# Point mutations in a minibinder against a bacterial thioredoxin family protein

Target, a bacterial thioredoxin family protein (possibly a single domain of it): MVKTLSTMLPLKTPLPGFQLPDAVTGTVFSTEQLPQDHGVVVMFICNHCPYVIHLQDALTRFVQEHVRAPVSFVAVNSNDVDKYPQDGPEHMKTLAEELNWNFPFCLDEDQQLAKTFQAACTPDFFVFNQDKTLYYRGQFDASRPKNDEPITGNDLRDALTRMLAGEPSPQEQTPSMGCNIKWKEGNAPSYFPAG

Starting binder, 89 residues: HLLTRADRREFDRLRARFLEQARRGDSRAALQRTADEMAEILPEDAFTLREYFDFYTDPDDFSVENAEKFAELIARLADQAFERALARQ

Backbone model:
């Protein structure tokens, strides 16, 4: 497992259109289903990553706090589920049921969505404004499995609050830190550190 | 490969040994040997178990608290592995 920082995709990048199987419903999620007047949070996560496990309960509460806000949440798993069966779609569904997640939890099996986002780690957070251009990318907060920082979600919360108030993107956006995305053999992107 | 009740008991014994070793200050090498024995019981999950070990026993930030977090995660990992094995019957 390699501690990996997010790549910080350029701000104002348009939300990519995508269609992926949603492990929660068993049907295909499409970005075309997203409300036109909503911001969108896309989160790269997996079941086995200690950085994601650390945040799971707080992330659940965070989404619940925003259920009435004009923001849609979408989670994406881009890991190689053959090598990491605990990340597979059956376990994705079980986790979502245990945590009462009501947002899509999509499987990016060919890893092309992760490449489009230049995603490198889990967790990583991408916030698109109501015009569907990238407003924020970075960490949930400064809390890590092995540090003593409280789990608050304050980086992501500040981004959403400013976005909904019509403010410019925060000047300081801190990269997320997590486990490296588990690329299938021969599929690692050029932006992924060689080692 | 089939996981048995004897495999579960051995995994649980090794996990308890790991915790005792960590709490009494045994070396990382001793902890690694116990973690490797546990990984051998769970072949489908061995990579994940070893990744958790490397993460929580990093010499730069090792603590008994981190060793306890490792032990909690691998208990969950084992529960999932044995549930998968039961479902295949």
């Amino acid at each position: 497992m390699v501690k990996t920082l997010s790549t910080m995709l350029p701000l104002k990048t348009p939300l990519p259109g995508f269609q992926l199987p949603d492990a929660v419903t068993g049907t295909v999620f499409s970005t075309e289903q997203l409300p036109q007047d909503h911001g969108v949070v896309v989160m790269f996560i997996c079941n086995h990553c200690p950085y994601v496990i650390h945040l799971q309960d707080a992330l659940t509460r965070f989404v619940q706090e925003h259920v009435r806000a004009p923001v849609s949440f979408v989670a994406v798993n881009s890991n190689d589920v053959d090598k990491y069966p605990q990340d597979g779609p059956e376990h994705m569904k079980t986790l979502a049921e245990e945590l009462n997640w009501n947002f899509p939890f999509c499987l990016d099996e060919d890893q092309q969505l992760a490449k489009t986002f230049q995603a490198a780690c889990t967790p990583d957070f991408f916030v698109f404004n109501q015009d569907k251009t990238l407003y924020y990318r970075g960490q949930f907060d400064a809390s890590r499995p092995k540090n003593d920082e409280p789990i608050t979600g304050n980086d992501l919360r500040d981004a959403l609050t400013r976005m909904l108030a019509g403010e410019p993107s925060p000047q300081e956006q801190t990269p997320s830190m997590g486990c490296n995305i588990k690329w299938k053999e021969g599929n690692a992107p050029s932006y992924f550190p060689a080692g | 490969h089939l996981l048995t009740r004897a495999d579960r008991r051995e995994f649980d014994r090794l996990r308890a040994r790991f915790l005792e070793q960590a709490r009494r200050g045994d070396s990382r090498a001793a902890l690694q040997r116990t973690a490797d024995e546990m990984a051998e019981i769970l072949p489908e999950d061995a990579f994940t178990l070893r990744e958790y070990f490397d993460f929580y026993t990093d010499p730069d930030d090792f603590s008994v608290e981190n060793a306890e977090k490792f032990a909690e995660l691998i208990a969950r990992l084992a529960d999932q592995a044995f549930e998968r094995a039961l479902a295949r019957q």

The site on the target combined helical residues, including Pro50, Tyr51, Ile53, Gln86 and His91, with loop residues such as Met1, His48, Tyr84, Pro145, Lys146 and Lys182. The binder faced it with helices 3 and 4 and the loop between them. All structures and binding outcomes described here were computed, and none was measured. Each mutant was built from and compared with the current lead, initially the starting binder.

## 1. Tyrosine 56 to glutamine

Binder Tyr56, in helix 3, rested against target Pro50 and Lys146. The glutamine mutant ranked far worse. Gln56 only grazed Lys146, and binder Glu51 exchanged its hydrogen bond to target Tyr84 for one to His48. A new salt bridge from binder Asp58 to target Lys3 apparently could not make up for losing an aromatic ring against proline.

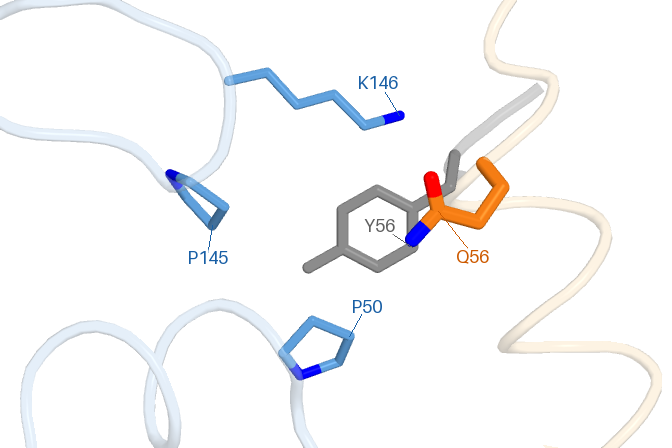
Tyrosine 56 to glutamine, with the old side chain in gray, the new one in orange, and target Pro50, Pro145 and Lys146 in blue. These views use one predicted model apiece and draw its polar contacts as dashes; the text counts only contacts that most of the models share.

## 2. Phenylalanine 55 to arginine

Binder Phe55, in helix 3, lay among target Met1, Pro50, Tyr51, Pro145 and Lys146, and its backbone hydrogen-bonded to Lys146. Arginine was predicted to be severely damaging. No reliable binding arrangement emerged, probably because a charged side chain suited this largely nonpolar pocket poorly.

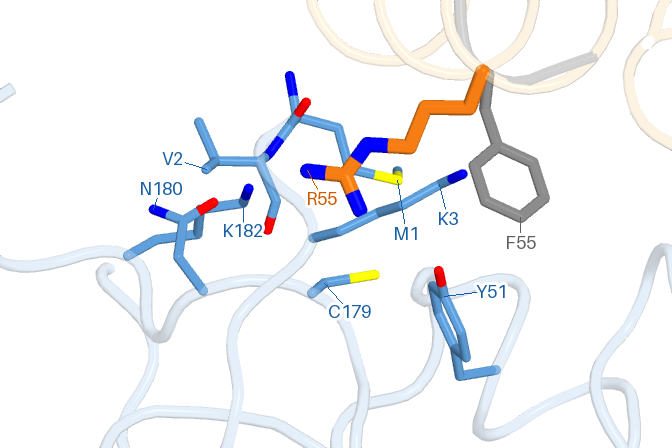
Phenylalanine 55 to arginine, superimposed on the current lead's pose, with target residues including Met1, Lys3, Tyr51 and Lys182.

## 3. Glutamate 51 to valine

In helix 3, binder Glu51 touched target Met1 and Tyr84, hydrogen-bonded to Tyr84 and formed a salt bridge with Lys182. Valine was predicted to be tolerated, with no gain. The binder shifted, bringing Val51 against target Pro50 and binder Tyr52 against target Ile53, while hydrogen bonds to target Gln86 and His48 disappeared. New nonpolar contacts may have offset the lost polar ones.

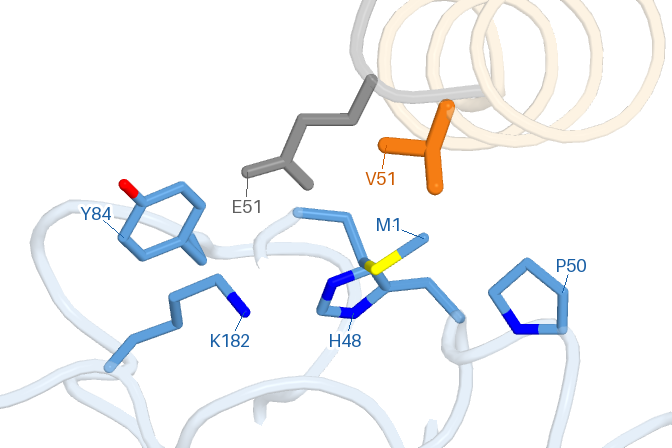
Glutamate 51 to valine, with target Met1, His48, Pro50, Tyr84 and Lys182.

## 4. Tyrosine 52 to aspartate

Binder Tyr52, also in helix 3, contacted target Met1, His48 and Pro50 and hydrogen-bonded to the His48 backbone. With aspartate, the design ranked far worse. Asp52 scarcely reached His48 and Pro50, and binder Phe47 and Glu51 parted from target Lys83 and Tyr84, respectively. The short carboxylate presumably supplied neither the ring's surface nor the hydroxyl's reach.

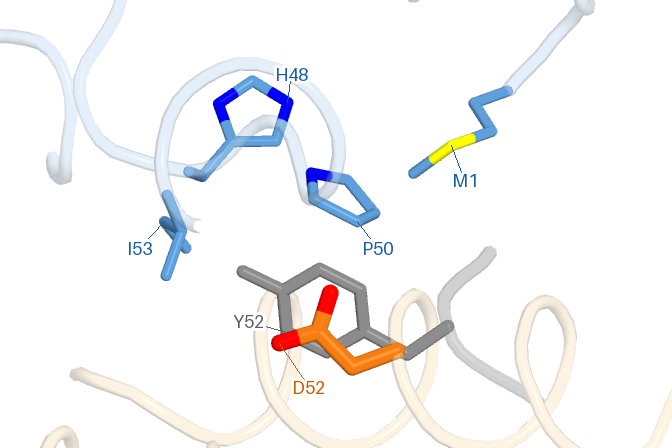
Tyrosine 52 to aspartate, with target Met1, His48, Pro50 and Ile53.

## 5. Arginine 84 to valine

Binder Arg84, late in helix 4, leaned on target His91. Valine left the ranking essentially unchanged. Val84 made no lasting contact with the target, suggesting that this peripheral interaction contributed little to the current lead.

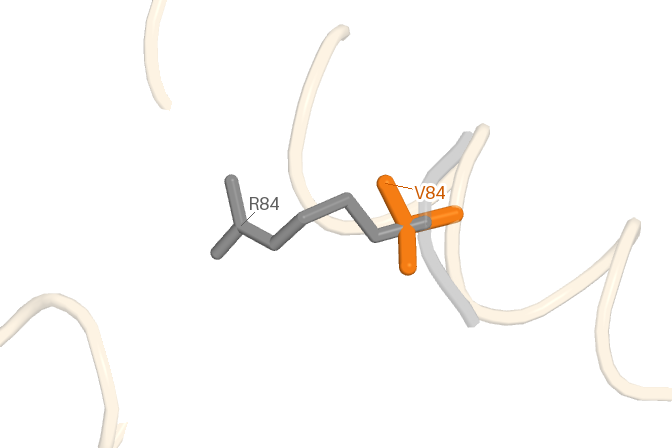
Arginine 84 to valine, with the current lead superimposed on the mutant's pose and no target residue near enough to draw.

## 6. Phenylalanine 55 to asparagine

Asparagine replaced the binder ring that sat among target Met1, Pro50, Tyr51, Pro145 and Lys146. This mutant ranked far worse and could not be placed on the target with confidence. Because asparagine is neutral, the result suggested that losing the large hydrophobic ring was harmful even without an added charge.

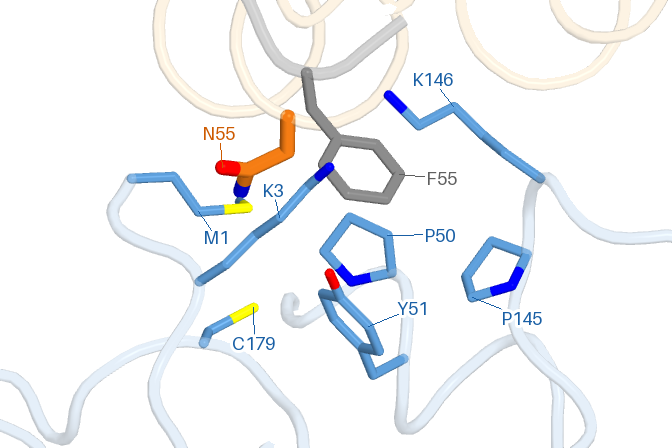
Phenylalanine 55 to asparagine, superimposed on the current lead's pose, with target residues including Met1, Pro50, Tyr51 and Pro145.

## 7. Asparagine 66 to valine

Binder Asn66, in helix 4, lay against target Lys146. The valine mutant ranked about level with the current lead. Val66 had no persistent target partner, and contacts from binder Glu51 to target Tyr84 and from binder Tyr56 to target Lys146 also lapsed. These interactions therefore appeared dispensable.

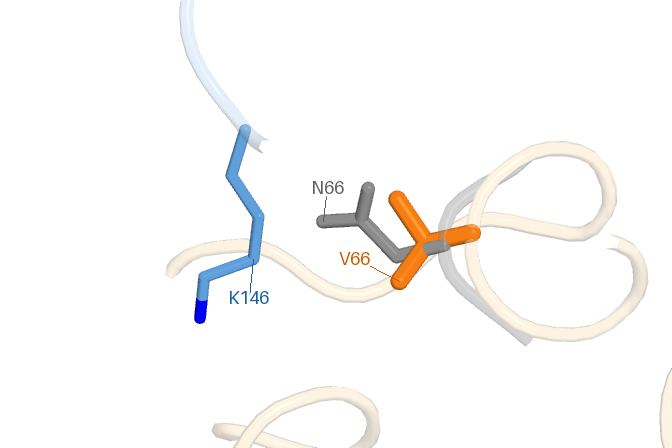
Asparagine 66 to valine, with target Lys146.

## 8. Phenylalanine 55 to aspartate

This mutation put an acid in place of binder Phe55, whose target neighbours included Lys146 as well as Met1, Pro50, Tyr51 and Pro145. It was predicted to be highly damaging, and the binding arrangement became uncertain. Any attraction to nearby lysines was probably outweighed by the loss of the ring and the cost of stripping water from a carboxylate.

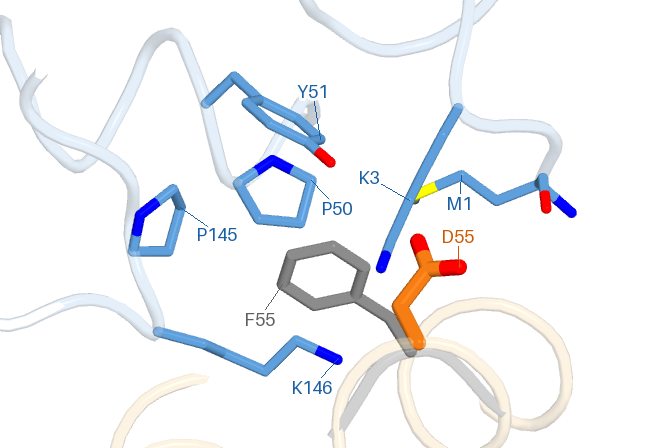
Phenylalanine 55 to aspartate, superimposed on the current lead's pose, with target Met1, Lys3, Pro50, Tyr51, Pro145 and Lys146.

## 9. Phenylalanine 55 to tryptophan

Here a larger aromatic replaced binder Phe55 in the pocket around target Pro50, Tyr51 and Pro145. The mutant ranked worse, though by less than the polar replacements. Trp55 retained the same partners and the backbone hydrogen bond, while binder Tyr56 lost touch with target Lys146. Aromatic character seemed to preserve the binding arrangement, but the bulkier indole may have fitted less comfortably.

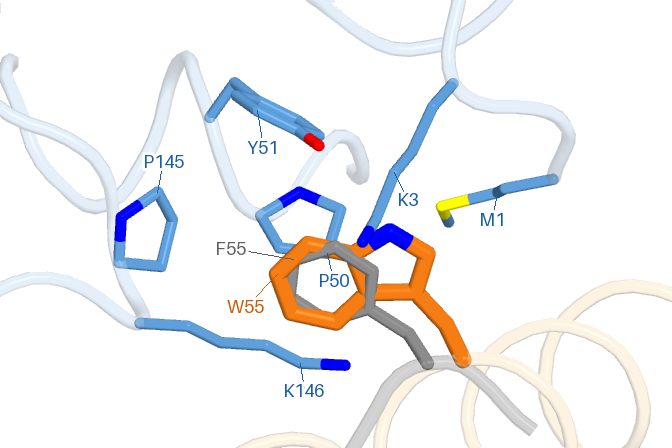
Phenylalanine 55 to tryptophan, with target Met1, Lys3, Pro50, Tyr51, Pro145 and Lys146.

## 10. Arginine 76 to leucine

From helix 4, binder Arg76 reached target Ile53. Leucine was predicted to be tolerated, without advantage. Although hydrophobic, Leu76 did not settle against the target. Binder Leu73 already contacted Ile53, which may have made the arginine's contribution redundant.

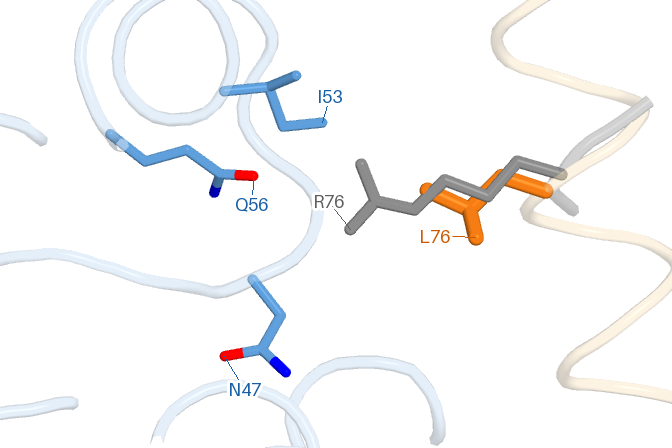
Arginine 76 to leucine, with target Asn47, Ile53 and Gln56.

## 11. Lysine 69 to leucine

Binder Lys69, in helix 4, donated a hydrogen bond to the backbone of target Pro145. The ranking hardly moved with leucine. Leu69 did not engage the target consistently, and binder Tyr56 separated from target Lys146. The lost hydrogen bond was probably worth little, as is common when a flexible lysine competes with water.

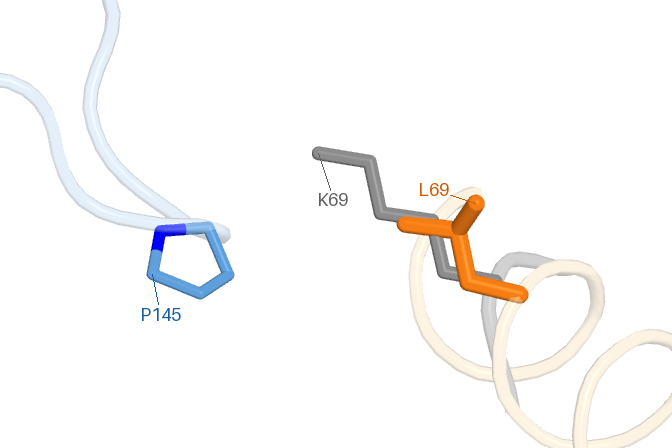
Lysine 69 to leucine, with target Pro145.

## 12. Tyrosine 56 to glutamate

Glutamate replaced the binder ring that met target Pro50 and Lys146. The result ranked far worse, and no dependable model of the complex was obtained. Both glutamine and glutamate had now fared badly here, suggesting that covering Pro50 mattered more than offering Lys146 a polar or charged partner.

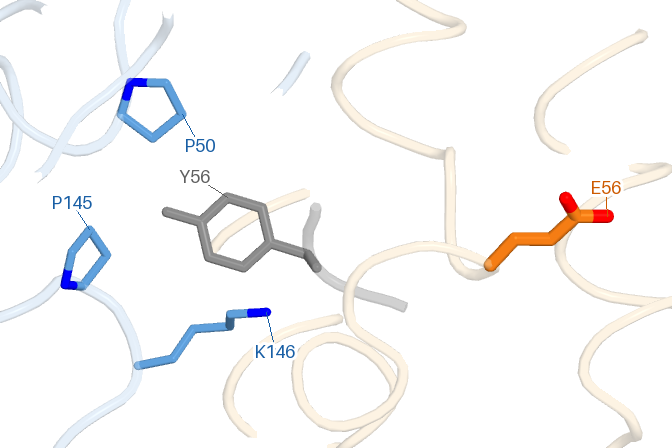
Tyrosine 56 to glutamate, superimposed on the current lead's pose, with target Pro50, Pro145 and Lys146.

## 13. Leucine 77 to tyrosine

Binder Leu77, in helix 4, sat against target Gln86. Tyrosine ranked about the same. Tyr77 only brushed Gln86, and binder Phe47, Thr48 and Glu51 lost their packing against target Lys83, His48 and Tyr84, respectively. This side of the interface seemed able to accommodate a larger residue without profiting from it.

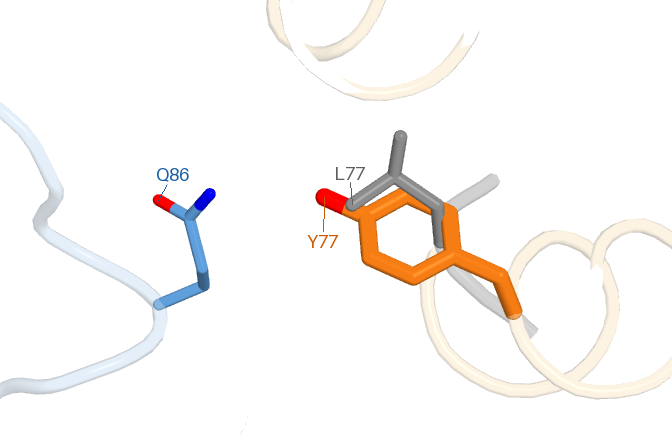
Leucine 77 to tyrosine, with target Gln86.

## 14. Aspartate 45 to glutamine

Binder Asp45, in the loop before helix 3, had only marginal contact with target Gln86. The mutation was predicted to be neutral, so the starting binder remained the current lead. Gln45 found no regular target partner, and binder Phe47 and Glu51 drew away from target Lys83 and Tyr84. The negative charge at this position appeared unnecessary.

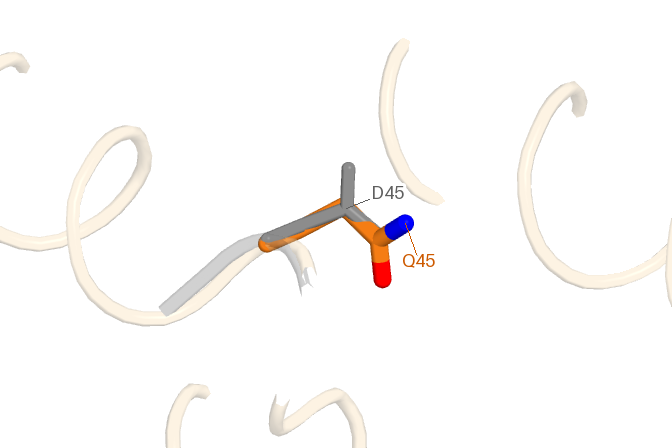
Aspartate 45 to glutamine, with the current lead superimposed on the mutant's pose and no target residue near enough to draw.

## 15. Phenylalanine 70 to tyrosine

Binder Phe70, in helix 4, had no sustained contact with the target. The tyrosine mutant ranked better and became the current lead. Tyr70 likewise lacked a target partner, but hydrogen bonds changed elsewhere. Binder Tyr52 and Gln80 bonded to target Gln86 in place of binder Thr48, and binder Glu51 left target Tyr84 to bond with His48. The added hydroxyl may have adjusted how the binder's helices sat together, although no direct contact explained the gain.

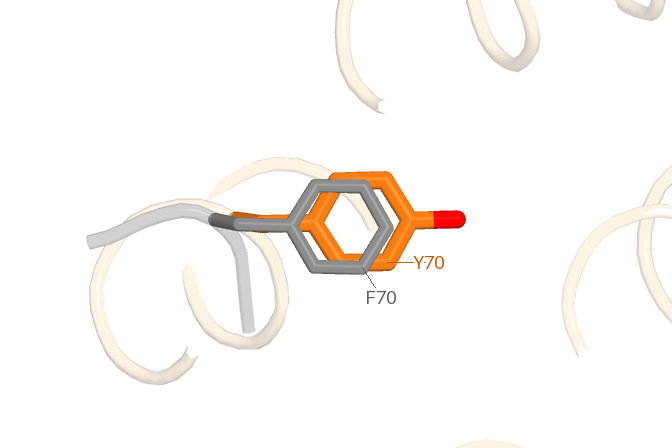
Phenylalanine 70 to tyrosine, with no target residue near enough to draw.

## 16. Lysine 69 to asparagine

In the current lead, now carrying Tyr70, binder Lys69 still hydrogen-bonded to the backbone of target Pro145. Asparagine was predicted to be advantageous and was carried forward. Asn69 made no stable target contact, so the contacts did not account for the improvement. Removing a positive charge near target Lys146 could be only a partial explanation, because leucine had also removed it without benefit. Asparagine's polarity or the presence of Tyr70 may have made the difference.

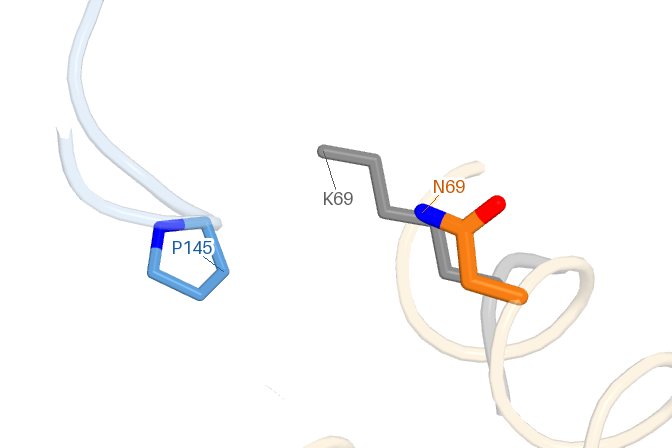
Lysine 69 to asparagine, with target Pro145.

## The final design and the target's preferences

The best design carried phenylalanine 70 to tyrosine and lysine 69 to asparagine. It ranked far better than the starting binder, and its interface was predicted with confidence.

Final binder: HLLTRADRREFDRLRARFLEQARRGDSRAALQRTADEMAEILPEDAFTLREYFDFYTDPDDFSVENAENYAELIARLADQAFERALARQ

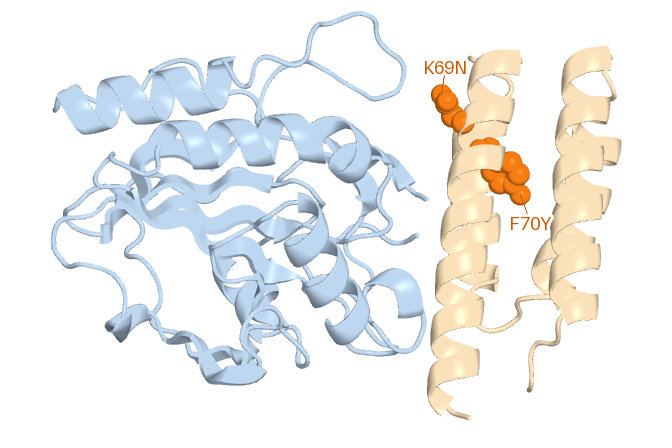
The whole final complex, with the target in pale blue, the binder in pale orange, and the mutated binder side chains Asn69 and Tyr70 as orange spheres.

The predictions favored an aromatic cluster on binder helix 3 around target Pro50. Binder Phe55 filled the pocket formed with target Met1, Tyr51, Pro145 and Lys146, and binder Tyr56 lay against Pro50. Binder Tyr52 combined ring packing with hydrogen bonds to the target's His48 backbone and to Gln86. Around this core, binder Glu51 and Asp61 formed salt bridges with target Lys182 and Lys146, binder Leu73 met target Ile53, and binder Gln80 and Arg84 hydrogen-bonded to target Gln86 and His91. Binder Asp61, Leu73 and Gln80 were never mutated, so their importance remained untested.

Binder positions 45, 51, 66, 76, 77 and 84 each tolerated the one replacement tried in the starting design, and added hydrophobicity at the rim brought no predicted benefit. Overall, the predictions favored keeping binder Tyr52, Phe55 and Tyr56, with Asn69 and Tyr70 in helix 4 away from steady target contact. They argued against trading any of those helix 3 rings for a nonaromatic polar or charged side chain and, less strongly, against enlarging the ring at position 55.